User: The target is a four-helix bundle copper-binding protein from Rikenellaceae. Its helical surface mixes greasy side chains with charges of both signs, so a partner must cover the former without stranding the latter. How does a 69-residue minibinder cope?

Target: MIMEDNILSLLNSIYECQSACKYCFNACLEEERIDMMRRCIKRTVECAEICEHTASSLAYTGDFTHEVLSICIKACEECAAECRKHNHLHCMECAKSCSECAEACHDYMDEYRKIA

Starting binder: FDDELLRRFVRWLNSDDDDPEEYDELFREVRRQFRELLREDDDDDDDDDDERAASRFMRRLIRLARAAA

Predicted starting complex, target first:
Amino acid sequence: MIMEDNILSLLNSIYECQSACKYCFNACLEEERIDMMRRCIKRTVECAEICEHTASSLAYTGDFTHEVLSICIKACEECAAECRKHNHLHCMECAKSCSECAEACHDYMDEYRKIA
Amino acid sequence: FDDELLRRFVRWLNSDDDDPEEYDELFREVRRQFRELLREDDDDDDDDDDERAASRFMRRLIRLARAAA
Repeated sequence: MIMEDNILSLLNSIYECQSACKYCFNACLEEERIDMMRRCIKRTVECAEICEHTASSLAYTGDFTHEVLSICIKACEECAAECRKHNHLHCMECAKSCSECAEACHDYMDEYRKIA
Repeated sequence: FDDELLRRFVRWLNSDDDDPEEYDELFREVRRQFRELLREDDDDDDDDDDERAASRFMRRLIRLARAAA
């Protein structure tokens, strides 16, 4: 089913974003100036948490698909925006992954509405 | 290790305090505790272990933040 493949692809994108946030969090703790990473640390924790709940909700029933994806998009965009303020490789990679996840969520919501 | 250290870290995350010299020891100890979590899970250099350690640390930070609320 093409619909089932779309959900699996979206879940993979969300998991990849979650992994990028965890990696960035780890890298922030290794920085010489942890104090400069305060907002990145907060955003990566928030984003990873929201990604996990979004994936769980979609995988179980999907009854709140629009709501959970809307929140996930916002969290990923906020995390990406904060990470872009820093020139560290881990921040730039996290911003890229979060932006790609937000796009995947947005595209899935558009496709979901056409089918529903 | 001691949740009091992590509670101080959570308070710092939520603070406006911009004096980083007062927090140098806090950051050093948080980094040390995180590295100990990495070693507790395994003595292998596996990227999966790093992700697992991050998840554990993030969850502990969130729990301590809820308790302070």

Reply: Nothing here is measured in a lab: structures and outcomes alike are computer predictions. The binder's first helix lies by the target's Arg38, its second by the target's Leu29 and Ile34, and its third along the target's Lys22, Phe25 and Val45. Each mutant is made from, and compared with, the baseline, meaning the best design so far.

User: Would you expect L13P, A54L and I62Q to help the binder engage the target?

Reply: No, they should hinder it severely. In the baseline, helix 1's Leu13 rests on the target's Arg38, Ile41 and Lys42, while helix 3's Ala54 meets the target's Lys22, and Ile62 its Val45 and Glu49. The mutant has no reliable pose. Proline may break a helix, leucine crowd a tight spot, or glutamine weaken a nonpolar contact; their effects can't be separated.

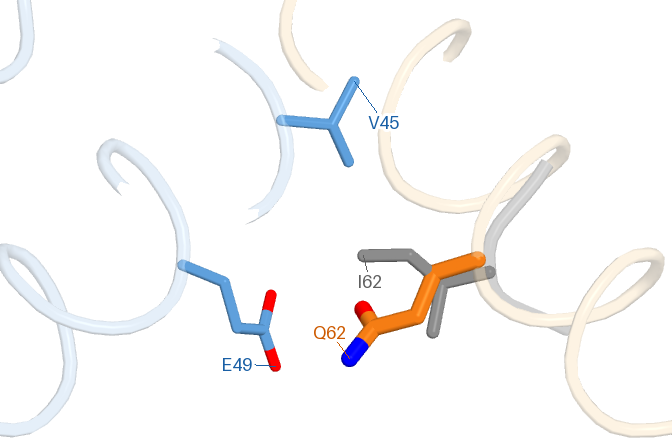
I62Q overlaid on the earlier pose near Val45 and Glu49, with the old side chain gray, the new orange and target residues blue. Dashes in these pictures mark polar contacts in a single prediction; the text goes by what most predictions agree on, which may be fewer bonds.

User: Is it correct that S55D with M58L is predicted to outperform the baseline?

Reply: No, it is predicted to underperform, and its placement is uncertain. On helix 3, Ser55 hydrogen-bonds to the target's Lys22, and Met58 nestles among the target's Lys22, Phe25, Val45 and Ala48. Branched leucine may fit less well than flexible methionine, though aspartate could also be responsible.

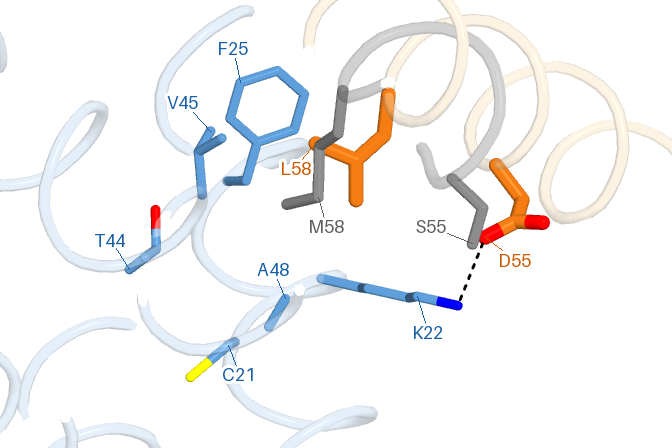
M58L and S55D near the target's Lys22, Phe25, Val45 and Ala48.

User: Is predicted binding lost or gained with L38R, D50I and L61I?

Reply: It's gained, and this mutant becomes the baseline. On helix 2, Leu38 had no lasting contact, whereas arginine hydrogen-bonds to the target's Asn26 and forms a salt bridge with its Glu30. On helix 3, position 50 trades a backbone hydrogen bond to that asparagine for packing against it and the target's Tyr23. Ile61 touches the target's Val45 as well as Phe25. Helix 1 gives up a little packing, but better matching of charge and nonpolar surface plausibly outweighs that.

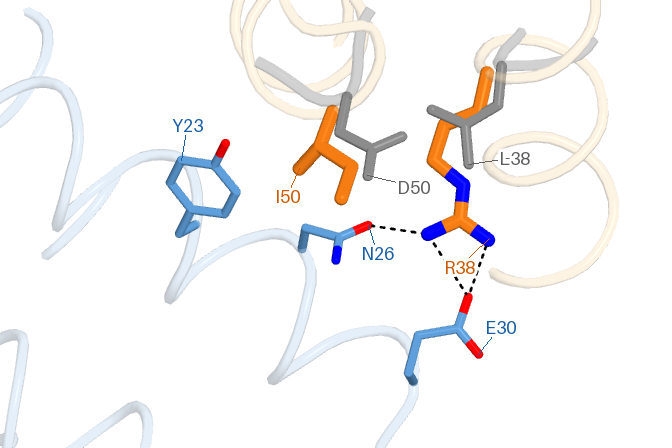
D50I and L38R beside the target's Tyr23, Asn26 and Glu30.

User: Would W12Y be expected to outcompete the new baseline?

Reply: No, it would plausibly lose. Trp12 in helix 1 spans the target's Ile34, Asp35 and Arg38. Tyrosine still reaches the latter two and hydrogen-bonds to the arginine, but lets go of the isoleucine. The broader indole ring seems to cover this patch better.

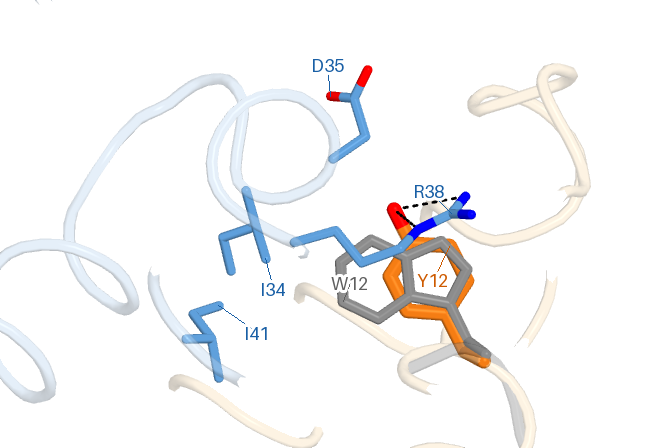
W12Y against the target's Ile34, Asp35, Arg38 and Ile41.

User: Should L13K, F27Y and D48E help engagement?

Reply: No, they should hinder it greatly, and no dependable pose emerges. Leu13 sits on the target's Ile41, helix 2's Phe27 on the target's Ile34 and Asp35, and helix 3's Asp48 has no steady partner. Putting a charge or hydroxyl into those packed spots may be costly, and lysine could also repel the target's nearby Lys42.

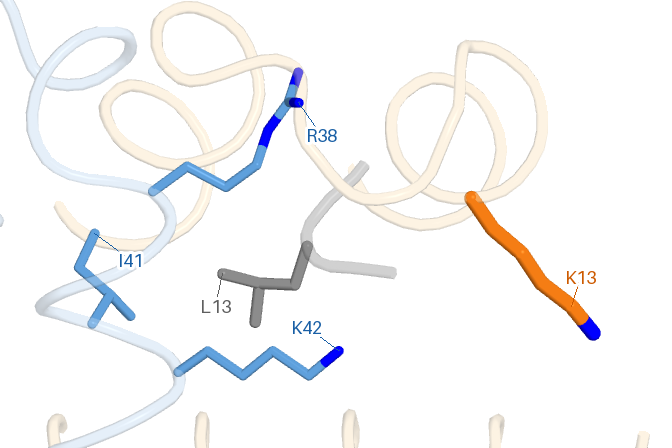
L13K overlaid on the earlier pose, by the target's Arg38, Ile41 and Lys42.

User: Does R31N with R35H outperform the baseline in the predictions?

Reply: No, it underperforms. On helix 2, Arg31 hydrogen-bonds to the target's backbone at Leu29 and Glu31 and leans on its Ile34; asparagine keeps only the Leu29 bond. Arg35's salt bridge to the target's Glu30 becomes a hydrogen bond from histidine. This acidic loop apparently suits long, positive side chains.

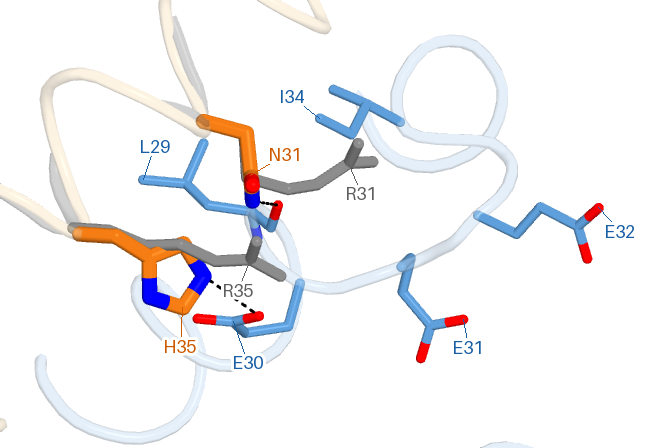
R31N and R35H by the target's Leu29, Glu30, Glu31 and Ile34.

User: What happens to predicted binding with R31E and M58Q?

Reply: It declines sharply, leaving no trustworthy pose. Glutamate can't donate the binder's Arg31 hydrogen bonds and brings negative charge toward an acidic loop. Glutamine puts a polar amide where Met58 meets the target's Phe25 and Val45. Either could explain the drop.

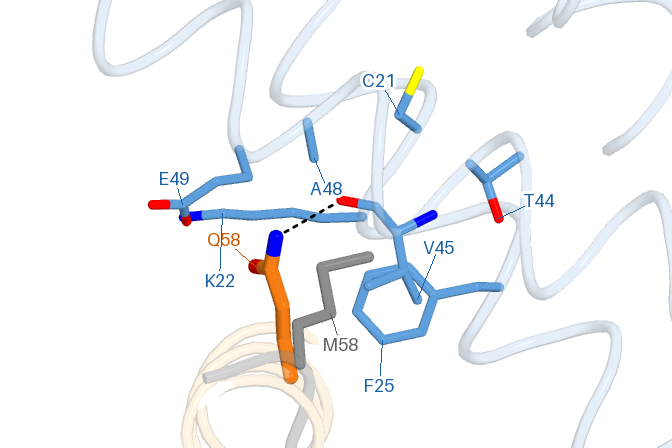
M58Q among the target's Lys22, Phe25, Val45 and Ala48.

User: Would R52E with I62R be expected to outcompete the baseline?

Reply: No, it would probably lose. Position 52 on helix 3 holds no steady contact either way. Arg62 forms a salt bridge with the target's Glu49 but gives up isoleucine's packing there and on Val45. The binder's Phe57 and Ile61 also lose contacts, although its Phe34 gains one. An exposed ion pair may be poor payment for that packing.

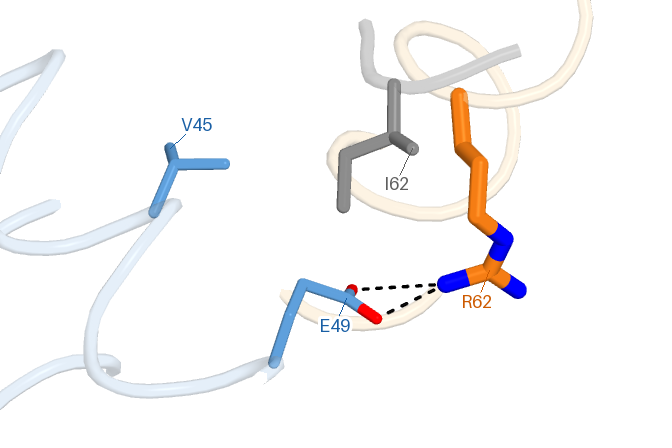
I62R beside the target's Val45 and Glu49.

User: Would you expect F34Y to help?

Reply: Yes, it should help, and it is carried forward. The binder's Phe34, on helix 2, lies against the target's Asn26 and Leu29. Tyrosine preserves both contacts and adds a hydrogen bond to the asparagine. The hydroxyl probably pays off because a polar partner is already within reach.

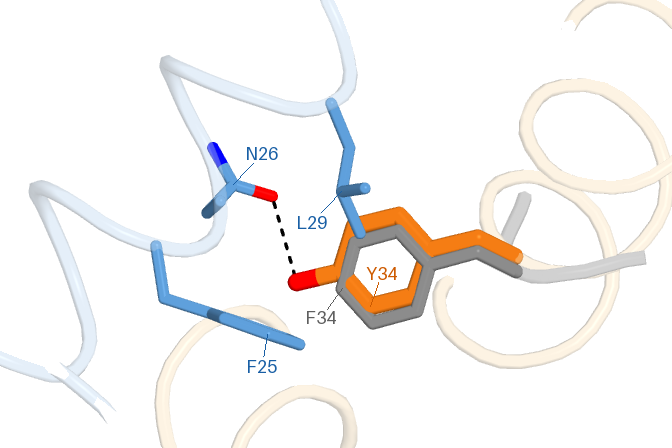
F34Y near the target's Phe25, Asn26 and Leu29.

User: Is D47M predicted to outperform this baseline?

Reply: No, it's on par, so aspartate stays. Asp47 on helix 3 packs against the target's Tyr23 and hydrogen-bonds to it, while methionine only grazes it. Those bonds seem to contribute little, perhaps because water competes for them.

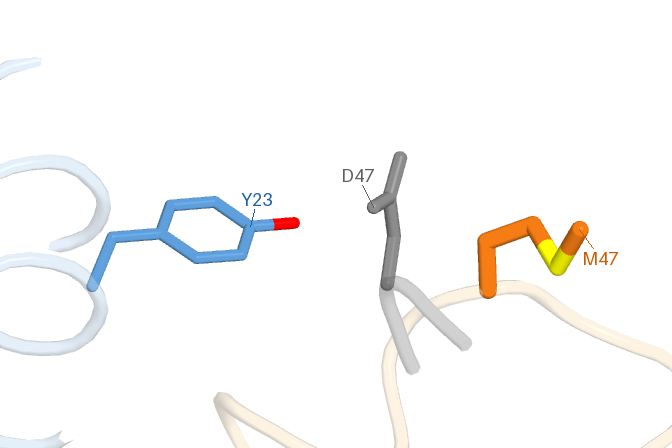
D47M next to the target's Tyr23.

User: Is predicted binding lost or gained with Y34F, I50A and E51F?

Reply: It falls steeply. The binder's Tyr34 and Arg38 both lose their hydrogen bonds to the target's Asn26, and Ala50 leaves the target's Tyr23 and scarcely reaches Asn26. Helix 3's Glu51 touched the target's Ser19, Lys22 and Tyr23, hydrogen-bonding to the serine; phenylalanine retains only Tyr23. Undoing F34Y probably accounts for part of the fall, with thinner packing adding to it.

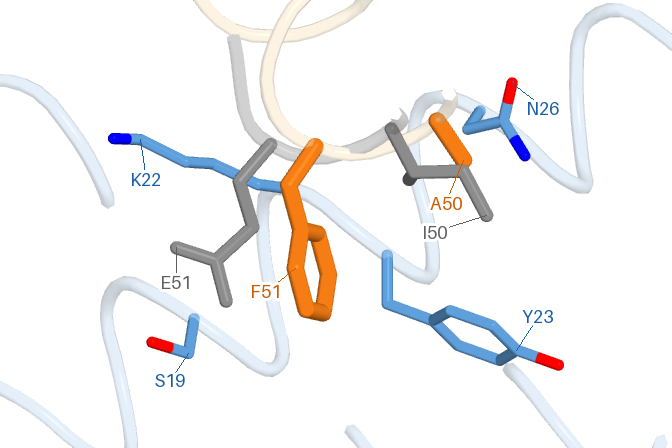
E51F and I50A by the target's Ser19, Lys22, Tyr23 and Asn26.

User: Would F1M with E51L be expected to outcompete the baseline?

Reply: Yes, plausibly, and both substitutions are kept. Position 1, at the binder's tip, has no steady contact before or after. Leu51 gives up the hydrogen bond to the target's Ser19 but, unlike phenylalanine, still packs on Ser19, Lys22 and Tyr23. Elsewhere, the binder's Arg66 gains a salt bridge to the target's Glu49, and Asp47 loses its hydrogen bonds. Leucine is the likelier cause, fitting without burying a charge, though it isn't tested alone.

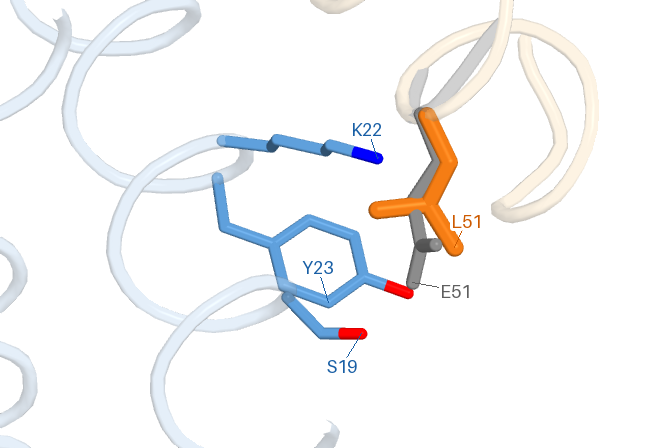
E51L against the target's Ser19, Lys22 and Tyr23.

User: Should R7E and D41L help engagement?

Reply: No, predicted engagement seems unaffected, and neither is adopted. Position 7 in helix 1 and position 41 in a loop have no steady target contact in either form, which probably explains why such different chemistry is tolerated.

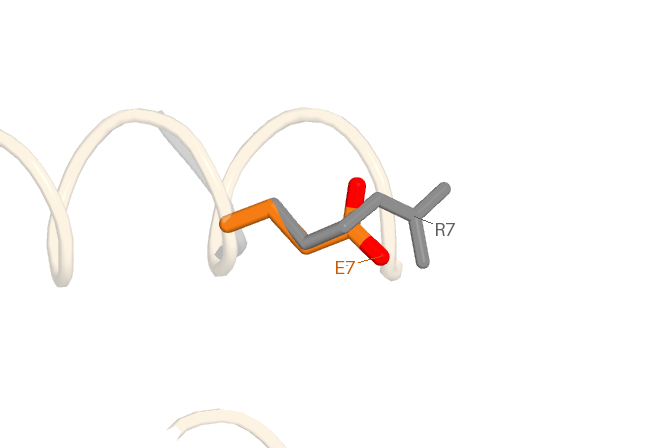
R7E, with no target residue close enough to draw.

User: Is I61L with A65Q predicted to outperform the baseline?

Reply: No, performance is on par, so the baseline stands. Leu61 keeps the target's Phe25 but drops Val45, and position 65, further along helix 3, stays uninvolved. This suggests the earlier gain owed more to L38R or D50I than to L61I.

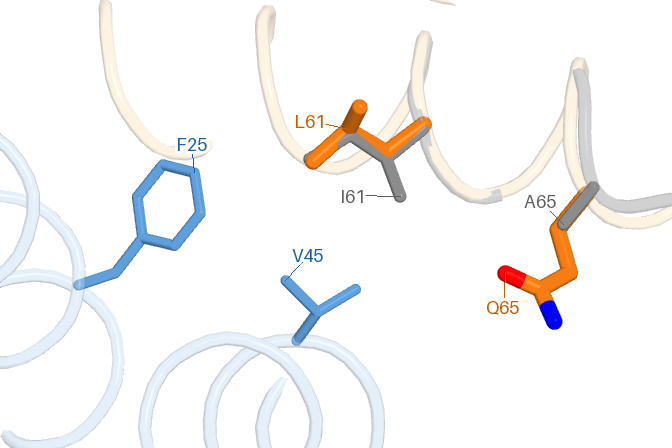
I61L and A65Q with the target's Phe25 and Val45.

User: How does predicted binding fare with P20D and M58W?

Reply: It declines dramatically. Pro20, in helix 2, rests on the target's Asp35; aspartate loses that contact and may be repelled. Trp58 reaches the target's Glu49 but loses Phe25, and the binder's Ile61 comes away from both Phe25 and Val45. The bulky ring may wedge the helices apart, though P20D could share the blame.

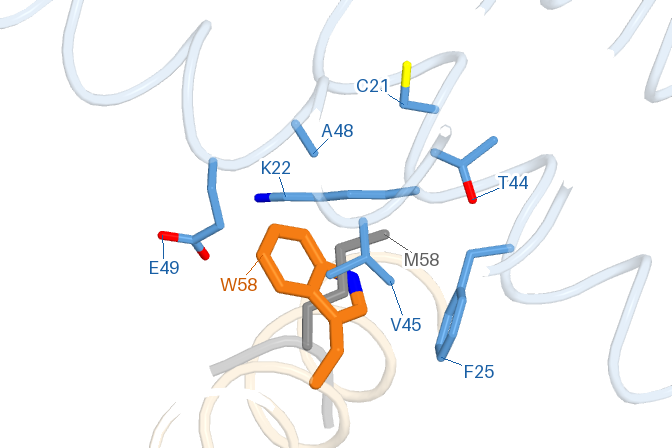
M58W near the target's Lys22, Phe25, Val45, Ala48 and Glu49.

User: Would D49A be expected to outcompete the baseline?

Reply: Plausibly not; they look evenly matched, and aspartate remains. The binder's position 49, on helix 3, makes no lasting contact as either residue, so its charge seems to matter little.

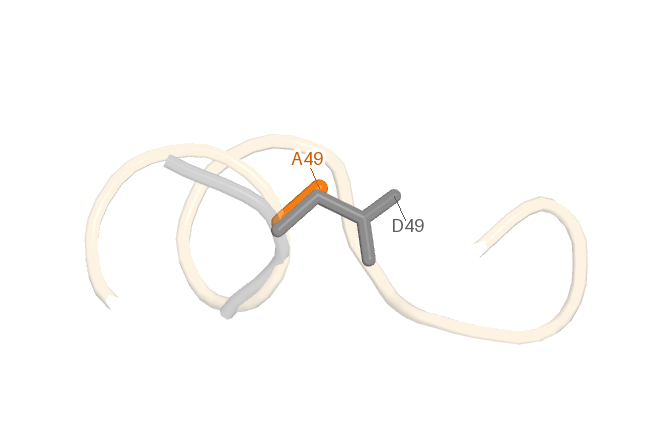
D49A, with no target residue near enough to show.

User: Would you expect D47E to help?

Reply: No, engagement looks unchanged in the prediction, and it isn't kept. Asp47 now only packs on the target's Tyr23, and the longer glutamate adds a hydrogen bond to it. As with methionine, bonding here appears to make little difference.

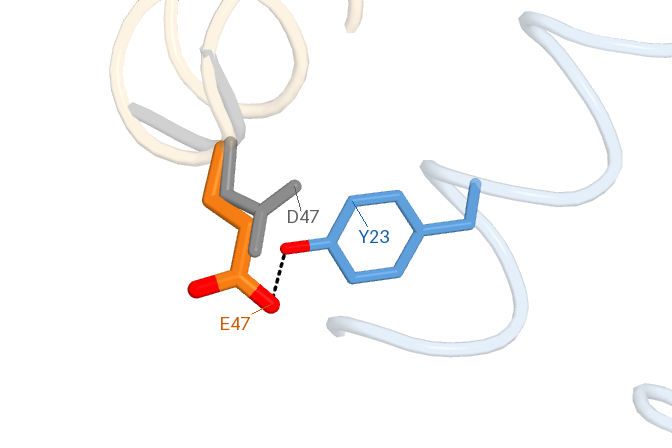
D47E beside the target's Tyr23.

User: Is R8E predicted to outperform the baseline?

Reply: No, it's level, so arginine stays. Neither residue at this helix 1 position holds on to the target. The binder's distant Arg66 loses its salt bridge to the target's Glu49, which local contacts don't explain, but that bridge appears dispensable.

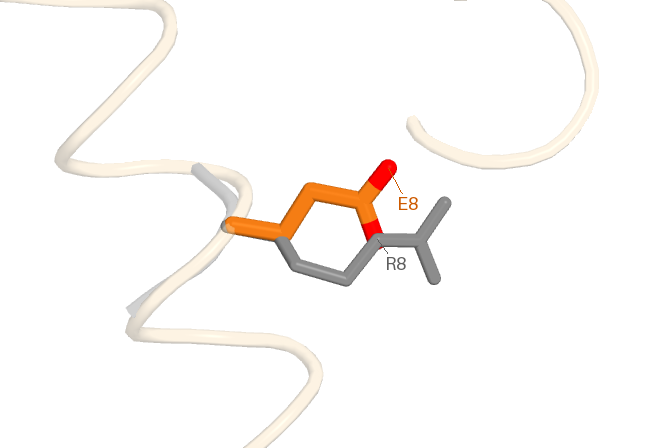
R8E, with no target residue within drawing range.

User: Which design is best overall?

Reply: The one carrying F1M, F34Y, L38R, D50I, E51L and L61I. It has a confidently modelled interface and is predicted to bind far better than the start.

Final binder: MDDELLRRFVRWLNSDDDDPEEYDELFREVRRQYRELRREDDDDDDDDDILRAASRFMRRIIRLARAAA

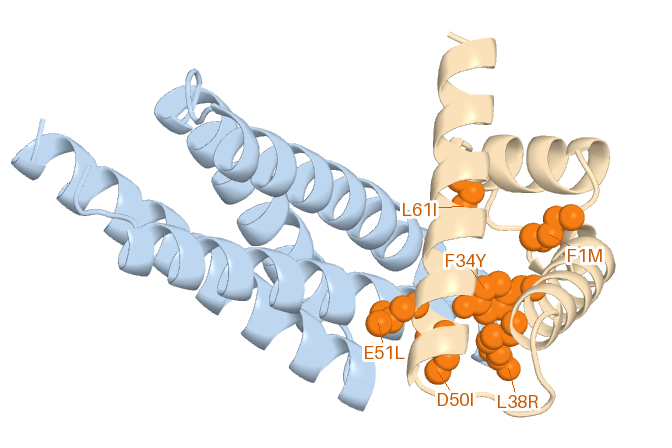
The final complex, with the target pale blue, the binder pale orange and side chains that differ from the start as orange spheres.

User: What does this target want from a binder?

Reply: The predictions favor nonpolar packing along helix 3: Ile50 and Leu51 over the target's Tyr23, flexible Met58 between its Phe25 and Val45, isoleucine or leucine at 61, and Ile62 on its Val45. From helix 2, they favor Tyr34 hydrogen-bonding to the target's Asn26, and arginines at 31, 35 and 38 facing the acidic stretch around its Glu30. They also favor keeping the binder's Trp12 and Phe27 over the target's Ile34, and Leu13 on its Ile41. Only Trp12 and Tyr34 among these are backed by single substitutions; the rest are inferred from combinations.

The predictions argue against shrinking Trp12, shortening the arginines at 31 and 35, replacing Met58, or putting proline or charge into packed positions such as 13 and 62. Binder positions 7, 8, 41, 47, 49 and 65 look tolerant, and an extra hydrogen bond or salt bridge at the rim is no assurance of better predicted binding.